Engineer: The binder covers a patch of helices, strands and loops on the sulfurtransferase-like selenium metabolism protein YedF from Chloroflexota.

The target sequence is: MKNTAILLTRFGMGQTDNQELSTKLVQKYFSLLLEGGELPPVICFYTDGVKLVTNGSPILEQLKQMEARGVRLIVCSTCLDAMGLANQLQAGIVGGMPDIIEAQVRAEKVITL

The starting minibinder, 92 residues long, is: SLLELLKKIRERLRKEPPNEKMVEEFLEEVEKVVDEQPEEAREILEQIRSAIRSIVGSFRDEDADSPDAKRRHKHNIRMLKKKIKKLEKLLA

Predicted complex (target, then binder):
């Protein structure tokens, strides 16, 4: 995933009413990504996606390992405020829309999960 | 050297509360060296640069005094310190 930006906008993966499935897919995706060793340089979190970097997230350990290996985790400040989650953040750097735009512009591929 | 820069930043953050001028100076120093580093160190230093940029931005926010803005600011300062320690260990 060299030169790829991943955007996470949901508490899970895919557009579905089935939250259990959405959660299961996102767990599988990130576990396999870590095992494969080809990590994206950046992951951006906004809207419900910010919940993935807060306490209780199904992929929090995977995200912490990815950050430890050099992956930038950019977490939307406006979204954290709107959801009252600023004090529950467990990983990543709180940033603004300019940081997310920069990540997208520098990427050769942008993938929204 | 990068290790000396990181120790300088860590010590200044320990001795005094961060302010906008201080973190702008950190950003300038990091920008000068980030592209010269081997990939592993560069990746962590880019995270440090990202943290410093976000901290600079939070000093410039019009609602910087709000409780939520203060929580986000404290989080970014904490993460900056963690990333600096991590890179120092990698370079040691």
């Amino acid at each position: 995933m060299k030169n790829t930006a991943i955007l996470l906008t949901r508490f899970g993966m895919g557009q579905t009413d089935n939250q259990e499935l959405s959660t299961k897919l996102v767990q599988k995706y990130f576990s396999l990504l870590l095992e494969g060793g080809e990590l994206p340089p950046v992951i951006c979190f906004y809207t419900d996606g910010v919940k993935l970097v807060t306490n209780g997230s199904p992929i929090l350990e995977q995200l912490k390992q990815m950050e430890a290996r050099g992956v930038r985790l950019i977490v939307c400040s406006t979204c954290l405020d709107a959801m009252g989650l600023a004090n529950q953040l467990q990983a990543g750097i709180v940033g603004g829309m300019p940081d997310i735009i920069e990540a997208q512009v520098r990427a050769e591929k942008v993938i929204t999960l | 050297s990068l290790l000396e820069l990181l120790k300088k930043i860590r010590e200044r953050l320990r001795k005094e509360p961060p302010n906008e001028k201080m973190v702008e100076e950190f950003l300038e120093e990091v920008e000068k060296v980030v592209d010269e580093q081997p990939e592993e160190a560069r990746e962590i230093l880019e995270q440090i640069r990202s943290a410093i940029r976000s901290i600079v931005g939070s000093f410039r926010d019009e609602d910087a005094d709000s409780p939520d803005a203060k929580r986000r600011h404290k989080h970014n300062i904490r993460m900056l310190k963690k990333k600096i320690k991590k890179l120092e260990k990698l370079l040691a």

Analyst: Every structure here, and every gain, loss or lack of change, is computed rather than measured.

Engineer: What does H75→K in the binder's helix 4 do?

Analyst: It is expected to hurt. H75 rests against target L89 and hydrogen-bonds to the backbone of target G92, while the lysine variant cannot be placed confidently. A flexible, charged chain probably substitutes poorly for a ring that both packs and bonds. The starting design remains the current lead.

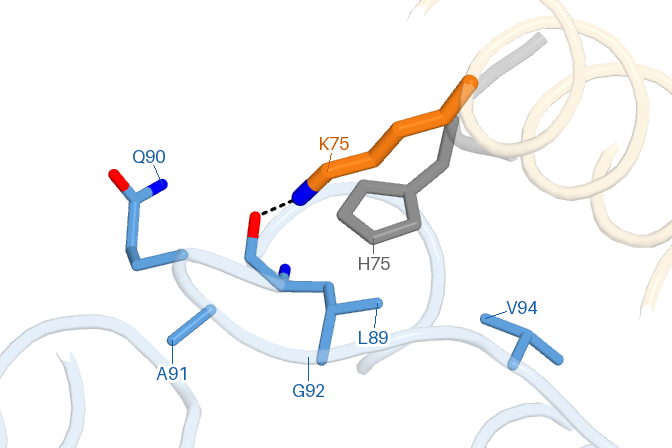
H75→K near target L89, G92 and V94, with the old side chain gray, the new one orange and target residues blue. Only one of the repeated predictions is pictured each time, with dashes for its possible hydrogen bonds; some don't hold up in repeat predictions, and the text doesn't count them.

Engineer: And K86→Q, farther along that helix?

Analyst: Predicted binding is stronger, and this becomes the current lead. Glutamine keeps the hydrogen bond to the backbone of target A68 but gives up lysine's packing there. Binder K83 also shifts off target I93, trading its salt bridge with target E67 for packing and a backbone bond. These exchanges don't clearly explain the gain.

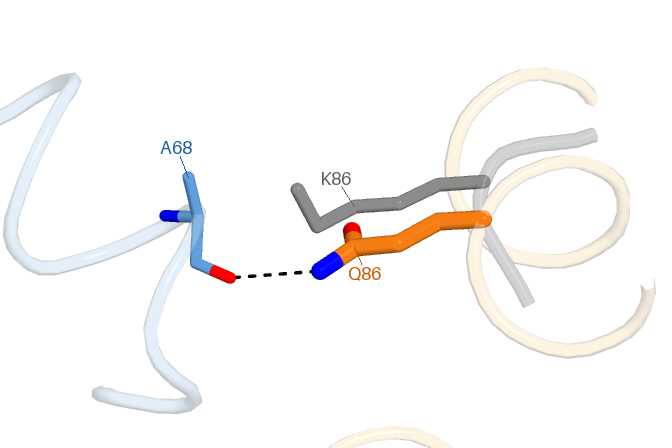
K86→Q beside target A68.

Engineer: How about S50→E in helix 3?

Analyst: It is computed to be about neutral, so serine stays. S50 only grazes target R72 and I93, whereas glutamate forms a salt bridge with that arginine and packs against target I74. The cost of restraining and desolvating a long, charged side chain may cancel the benefit.

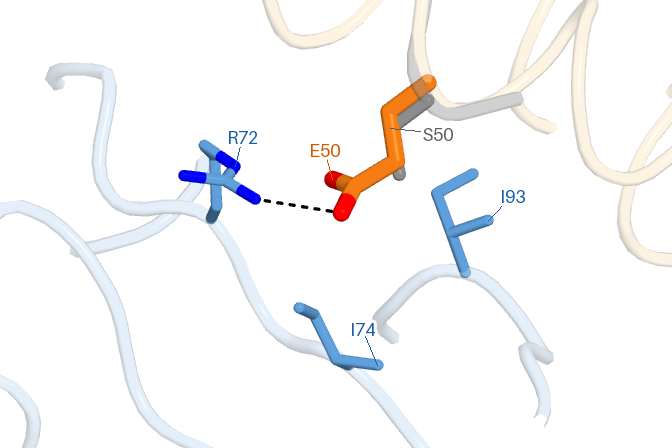
S50→E with target R72, I74 and I93.

Engineer: What happens with Q47→E, a turn earlier?

Analyst: It is expected to hurt badly and is dropped. Q47 hydrogen-bonds to the target backbone at E67, G70 and V71, and with glutamate no reliable binding arrangement emerges. Glutamine's amide can donate hydrogen bonds to backbone carbonyls, which a carboxylate of similar shape cannot. That likely matters here.

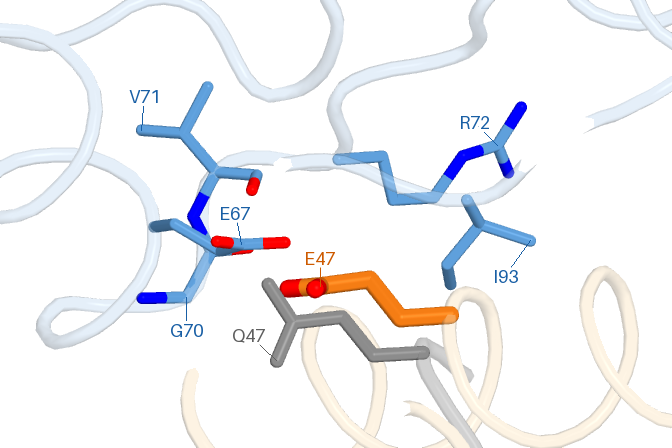
Q47→E facing target E67, G70 and V71.

Engineer: And next door, E46→Y?

Analyst: Predicted binding is much weaker, so E46 stays. This helix 3 glutamate has no lasting contact with the target, yet the tyrosine variant's placement is uncertain. The contacts don't explain the loss.

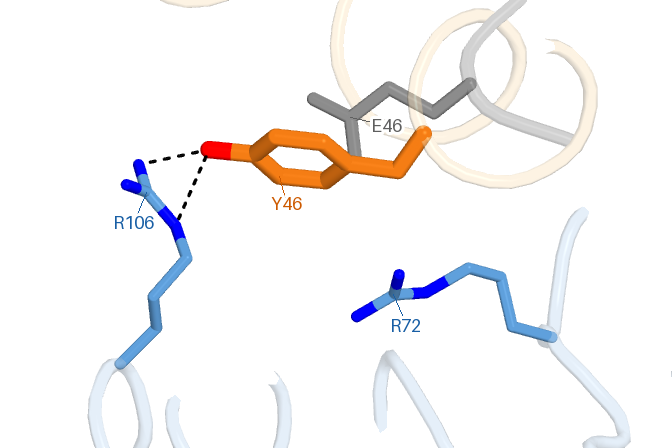
E46→Y near target R72 and R106.

Engineer: What about S50→D in helix 3 together with R72→A in helix 4?

Analyst: The pair is computed to be strongly favorable and gives the new current lead. Where serine hardly reached the target, D50 forms a salt bridge with target R72 and packs against target I93. The binder's own R72, on becoming alanine, loses its salt bridge with target D81 and its packing against target S77, but still touches target V94. The shorter acid may pair more cheaply than glutamate, or removing a bulky arginine may let the helix settle. Neither mutation can be credited alone.

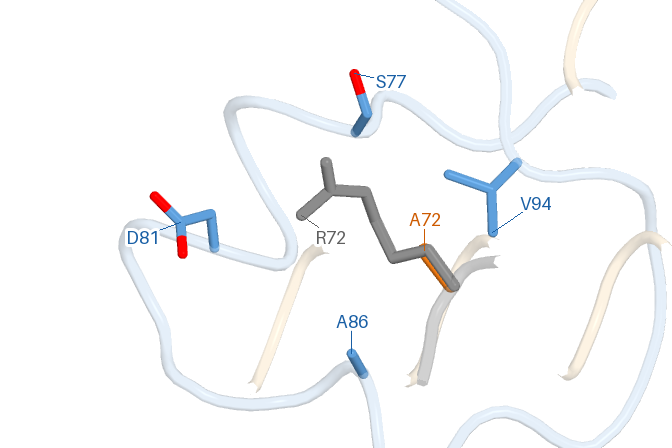
Binder R72→A with target S77, D81, A86 and V94.

Engineer: How does Q47→E fare on this background?

Analyst: Predicted binding is again far weaker, and glutamine is retained. Q47 now lies against target R72 as well as making its backbone bonds, while the glutamate variant has no dependable fit. Even a nearby positive charge apparently cannot make up for the amide.

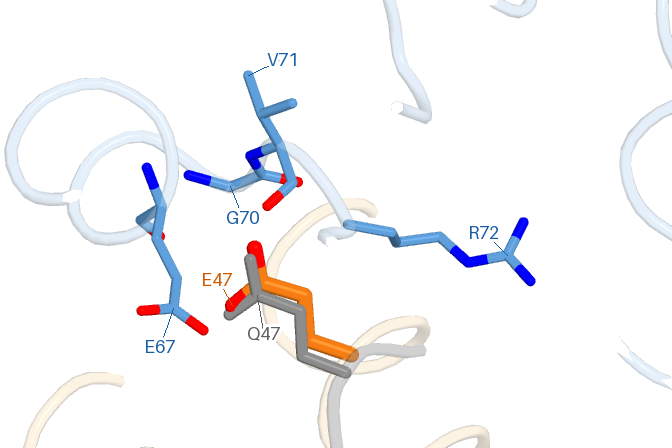
Q47→E beside target E67, G70, V71 and R72.

Engineer: What of E43→R in helix 3 with D68→Q in helix 4?

Analyst: Together they are expected to help, and both join the current lead. Binder position 43 packs against target G70 either way. D68 sits close to the like charge of target D81. Glutamine removes that repulsion, packs against target D81 and G84, and hydrogen-bonds to the target backbone at L85 and A86. That is a plausible source of the gain, though R43 may contribute.

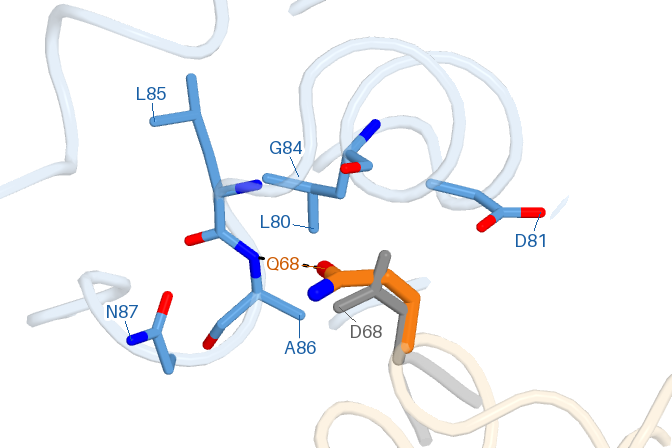
D68→Q among target D81, G84, L85 and A86.

Engineer: And Q68→H with N76→E, both in helix 4?

Analyst: That combination is computed to be highly unfavorable and is set aside. Q68 bonds to the target backbone at L85 and A86, and N76 does so at V94. The variant yields no trustworthy model of the complex. Both amides may suit those backbone groups better than a ring or an acid does, but the effects can't be separated.

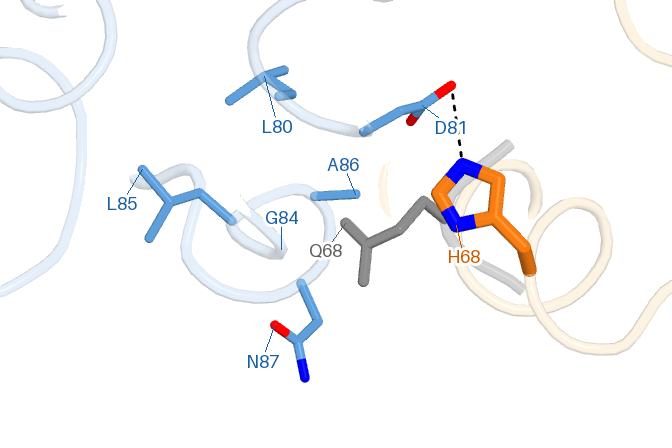
Q68→H near target D81, G84, L85 and A86.

Engineer: Suppose helix 3 takes Q47→A and R53→N?

Analyst: Predicted binding is much weaker, so neither is kept. Alanine loses all of Q47's steady contacts. R53 forms a salt bridge with target E102, whereas asparagine merely brushes target D99 and E102. The helix gives up polar anchors at both positions, and either loss could be responsible.

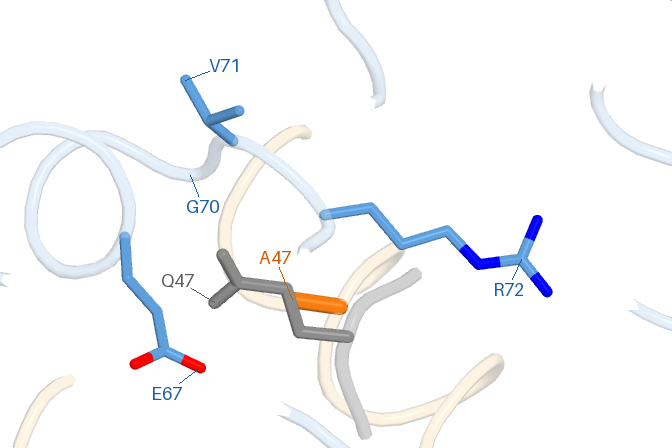
Q47→A opposite target E67, G70, V71 and R72.

Engineer: What do R43→P and N76→D do?

Analyst: They are expected to hurt greatly, and the current lead stands. Proline still touches target G70, and aspartate keeps the packing and backbone bond at target V94. Elsewhere, though, binder Q47 loses contact with target R72, binder D50 with target I93, and binder Q68 its bond to target L85. Proline may distort helix 3, or burying a charge on helix 4 may be costly.

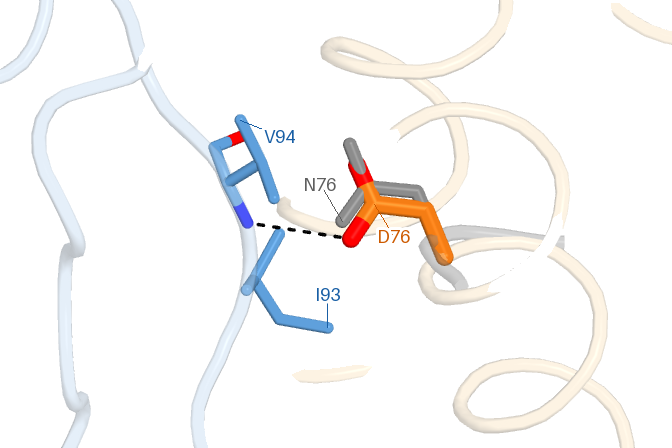
N76→D beside target I93 and V94.

Engineer: How about Q68→N and M79→L in helix 4?

Analyst: This variant is computed to be unfavorable and isn't carried forward. Asparagine hydrogen-bonds to target D81 but lacks glutamine's bonds to the target backbone at L85 and A86, perhaps because it is shorter. Leucine packs against target I93 as methionine does, yet binder A51 and K83 lose contact with that isoleucine. Either change could account for the result.

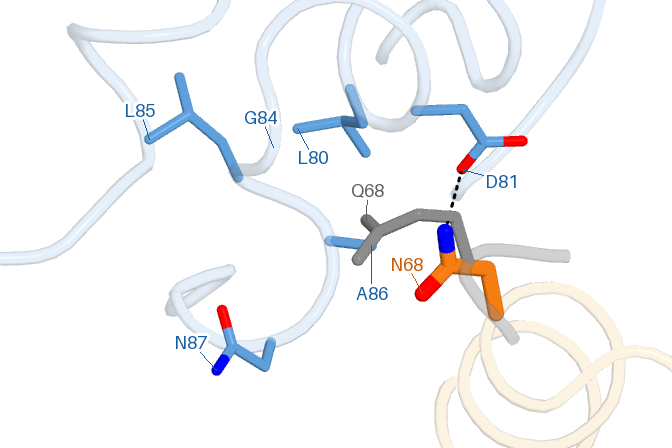
Q68→N with target D81, L85 and A86.

Engineer: And S54→G in helix 3?

Analyst: Predicted binding is stronger, making this the current lead. Serine hydrogen-bonds to the backbone of target V94, which glycine scarcely touches. Binder R53 comes near the like charge of target R72, and binder K83 leaves target I93 and swaps a salt bridge with target E67 for a backbone bond. The contacts don't account for the gain, especially as glycine usually destabilizes helices.

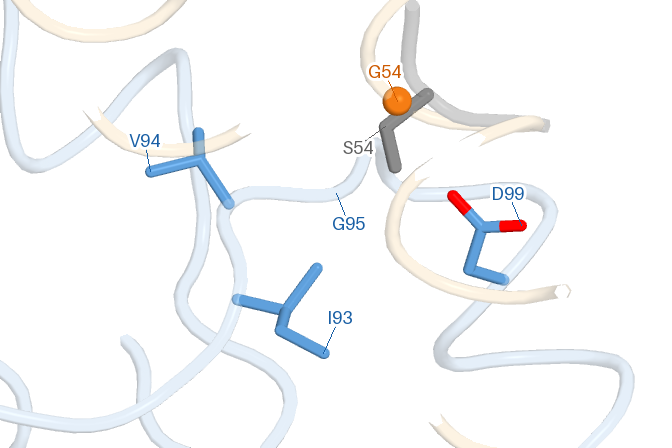
S54→G near target I93, V94, G95 and D99.

Engineer: What about I44→E with Q47→T, in the same helix?

Analyst: They are computed to be very unfavorable, and both are dropped. Binder position 44 only skims the target around A68 and G70, before and after. Threonine packs against target I93 but loses glutamine's bonds to the target backbone at E67 and V71. It is probably too short to reach them, although the new acid could share the blame.

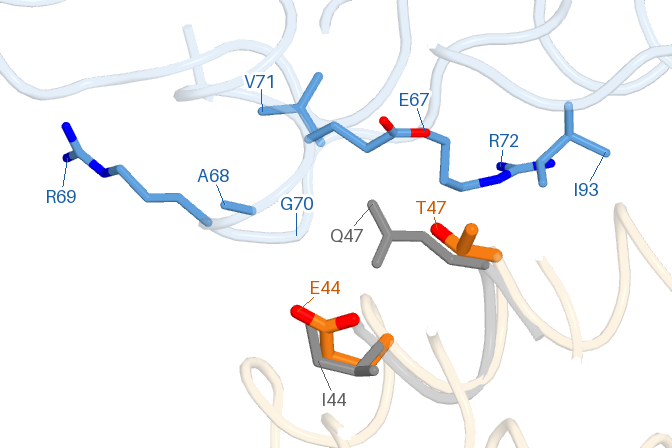
Q47→T and I44→E with target E67, A68, G70, V71 and I93.

Engineer: And S58→Y in helix 3 with A64→G in the following loop?

Analyst: Predicted binding is essentially unchanged, so the current lead stays. Neither position engages the target steadily with either residue, which is consistent with a neutral result.

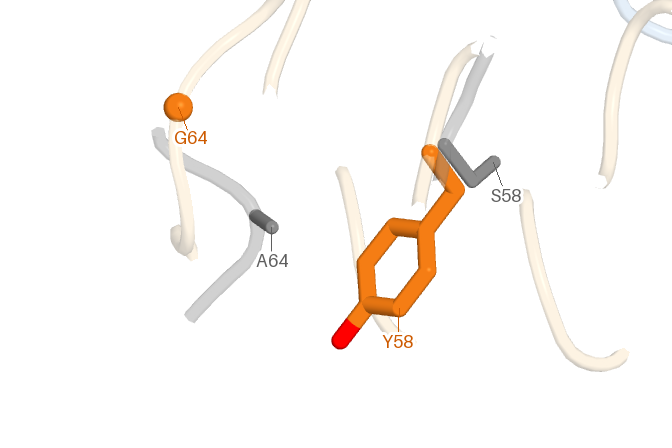
S58→Y and A64→G, with no target residue close enough to draw.

Engineer: What comes of I44→G in helix 3 with S66→T in the loop?

Analyst: The pair is expected to hurt and is not adopted. Glycine loses isoleucine's faint contact with target A68 and G70, while binder position 66 just grazes target D81 either way. Binder Q86 loses its bond to target A68, and binder K83 returns to a salt bridge with target E67. Glycine may loosen the helix here, but it is favorable at position 54, so any such penalty depends on the site.

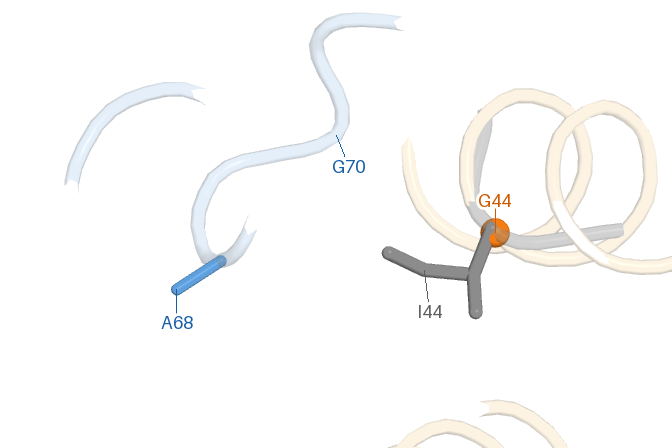
I44→G near target A68 and G70.

Engineer: Which design comes out best overall?

Analyst: The one carrying E43→R, S50→D, S54→G, D68→Q, R72→A and K86→Q. Its predicted binding is far stronger than the starting design's, and its interface is modelled with confidence.

Its sequence is: SLLELLKKIRERLRKEPPNEKMVEEFLEEVEKVVDEQPEEARRILEQIRDAIRGIVGSFRDEDADSPQAKRAHKHNIRMLKKKIKQLEKLLA

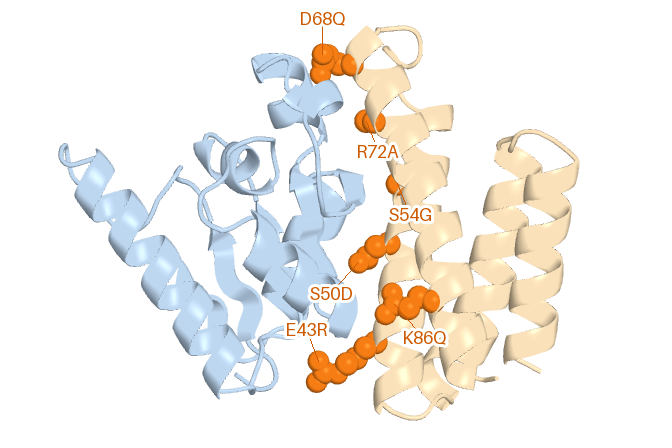
The whole final complex, with the target pale blue, the binder pale orange and side chains that differ from the start as orange spheres.

Engineer: So what does this target want from a binder?

Analyst: The predictions favor side chains on helices 3 and 4 that hydrogen-bond to its exposed backbone. Binder Q47, reaching target E67 and V71, is the best-supported case, since every variant replacing it fares much worse. In the same way, binder Q68 meets target L85 and A86, H75 meets target G92, N76 meets target V94, and Q86 meets target A68. Binder A51 and M79 supply hydrophobic packing against target I93, while binder D50 and R53 pair with the opposite charges of target R72 and E102. The favored design also has small residues at binder positions 54 and 72, though only the glycine is tested alone.

The predictions argue against glutamate at binder position 47, lysine at 75 and tyrosine at 46. Less certainly, because the mutations come in pairs, they disfavor shortening 47, 53 or 68, acids at 68 or 76, proline at 43 and glycine at 44. An added salt bridge need not improve predicted binding, and uncharged polar groups with enough reach appear to suit this target's backbone best.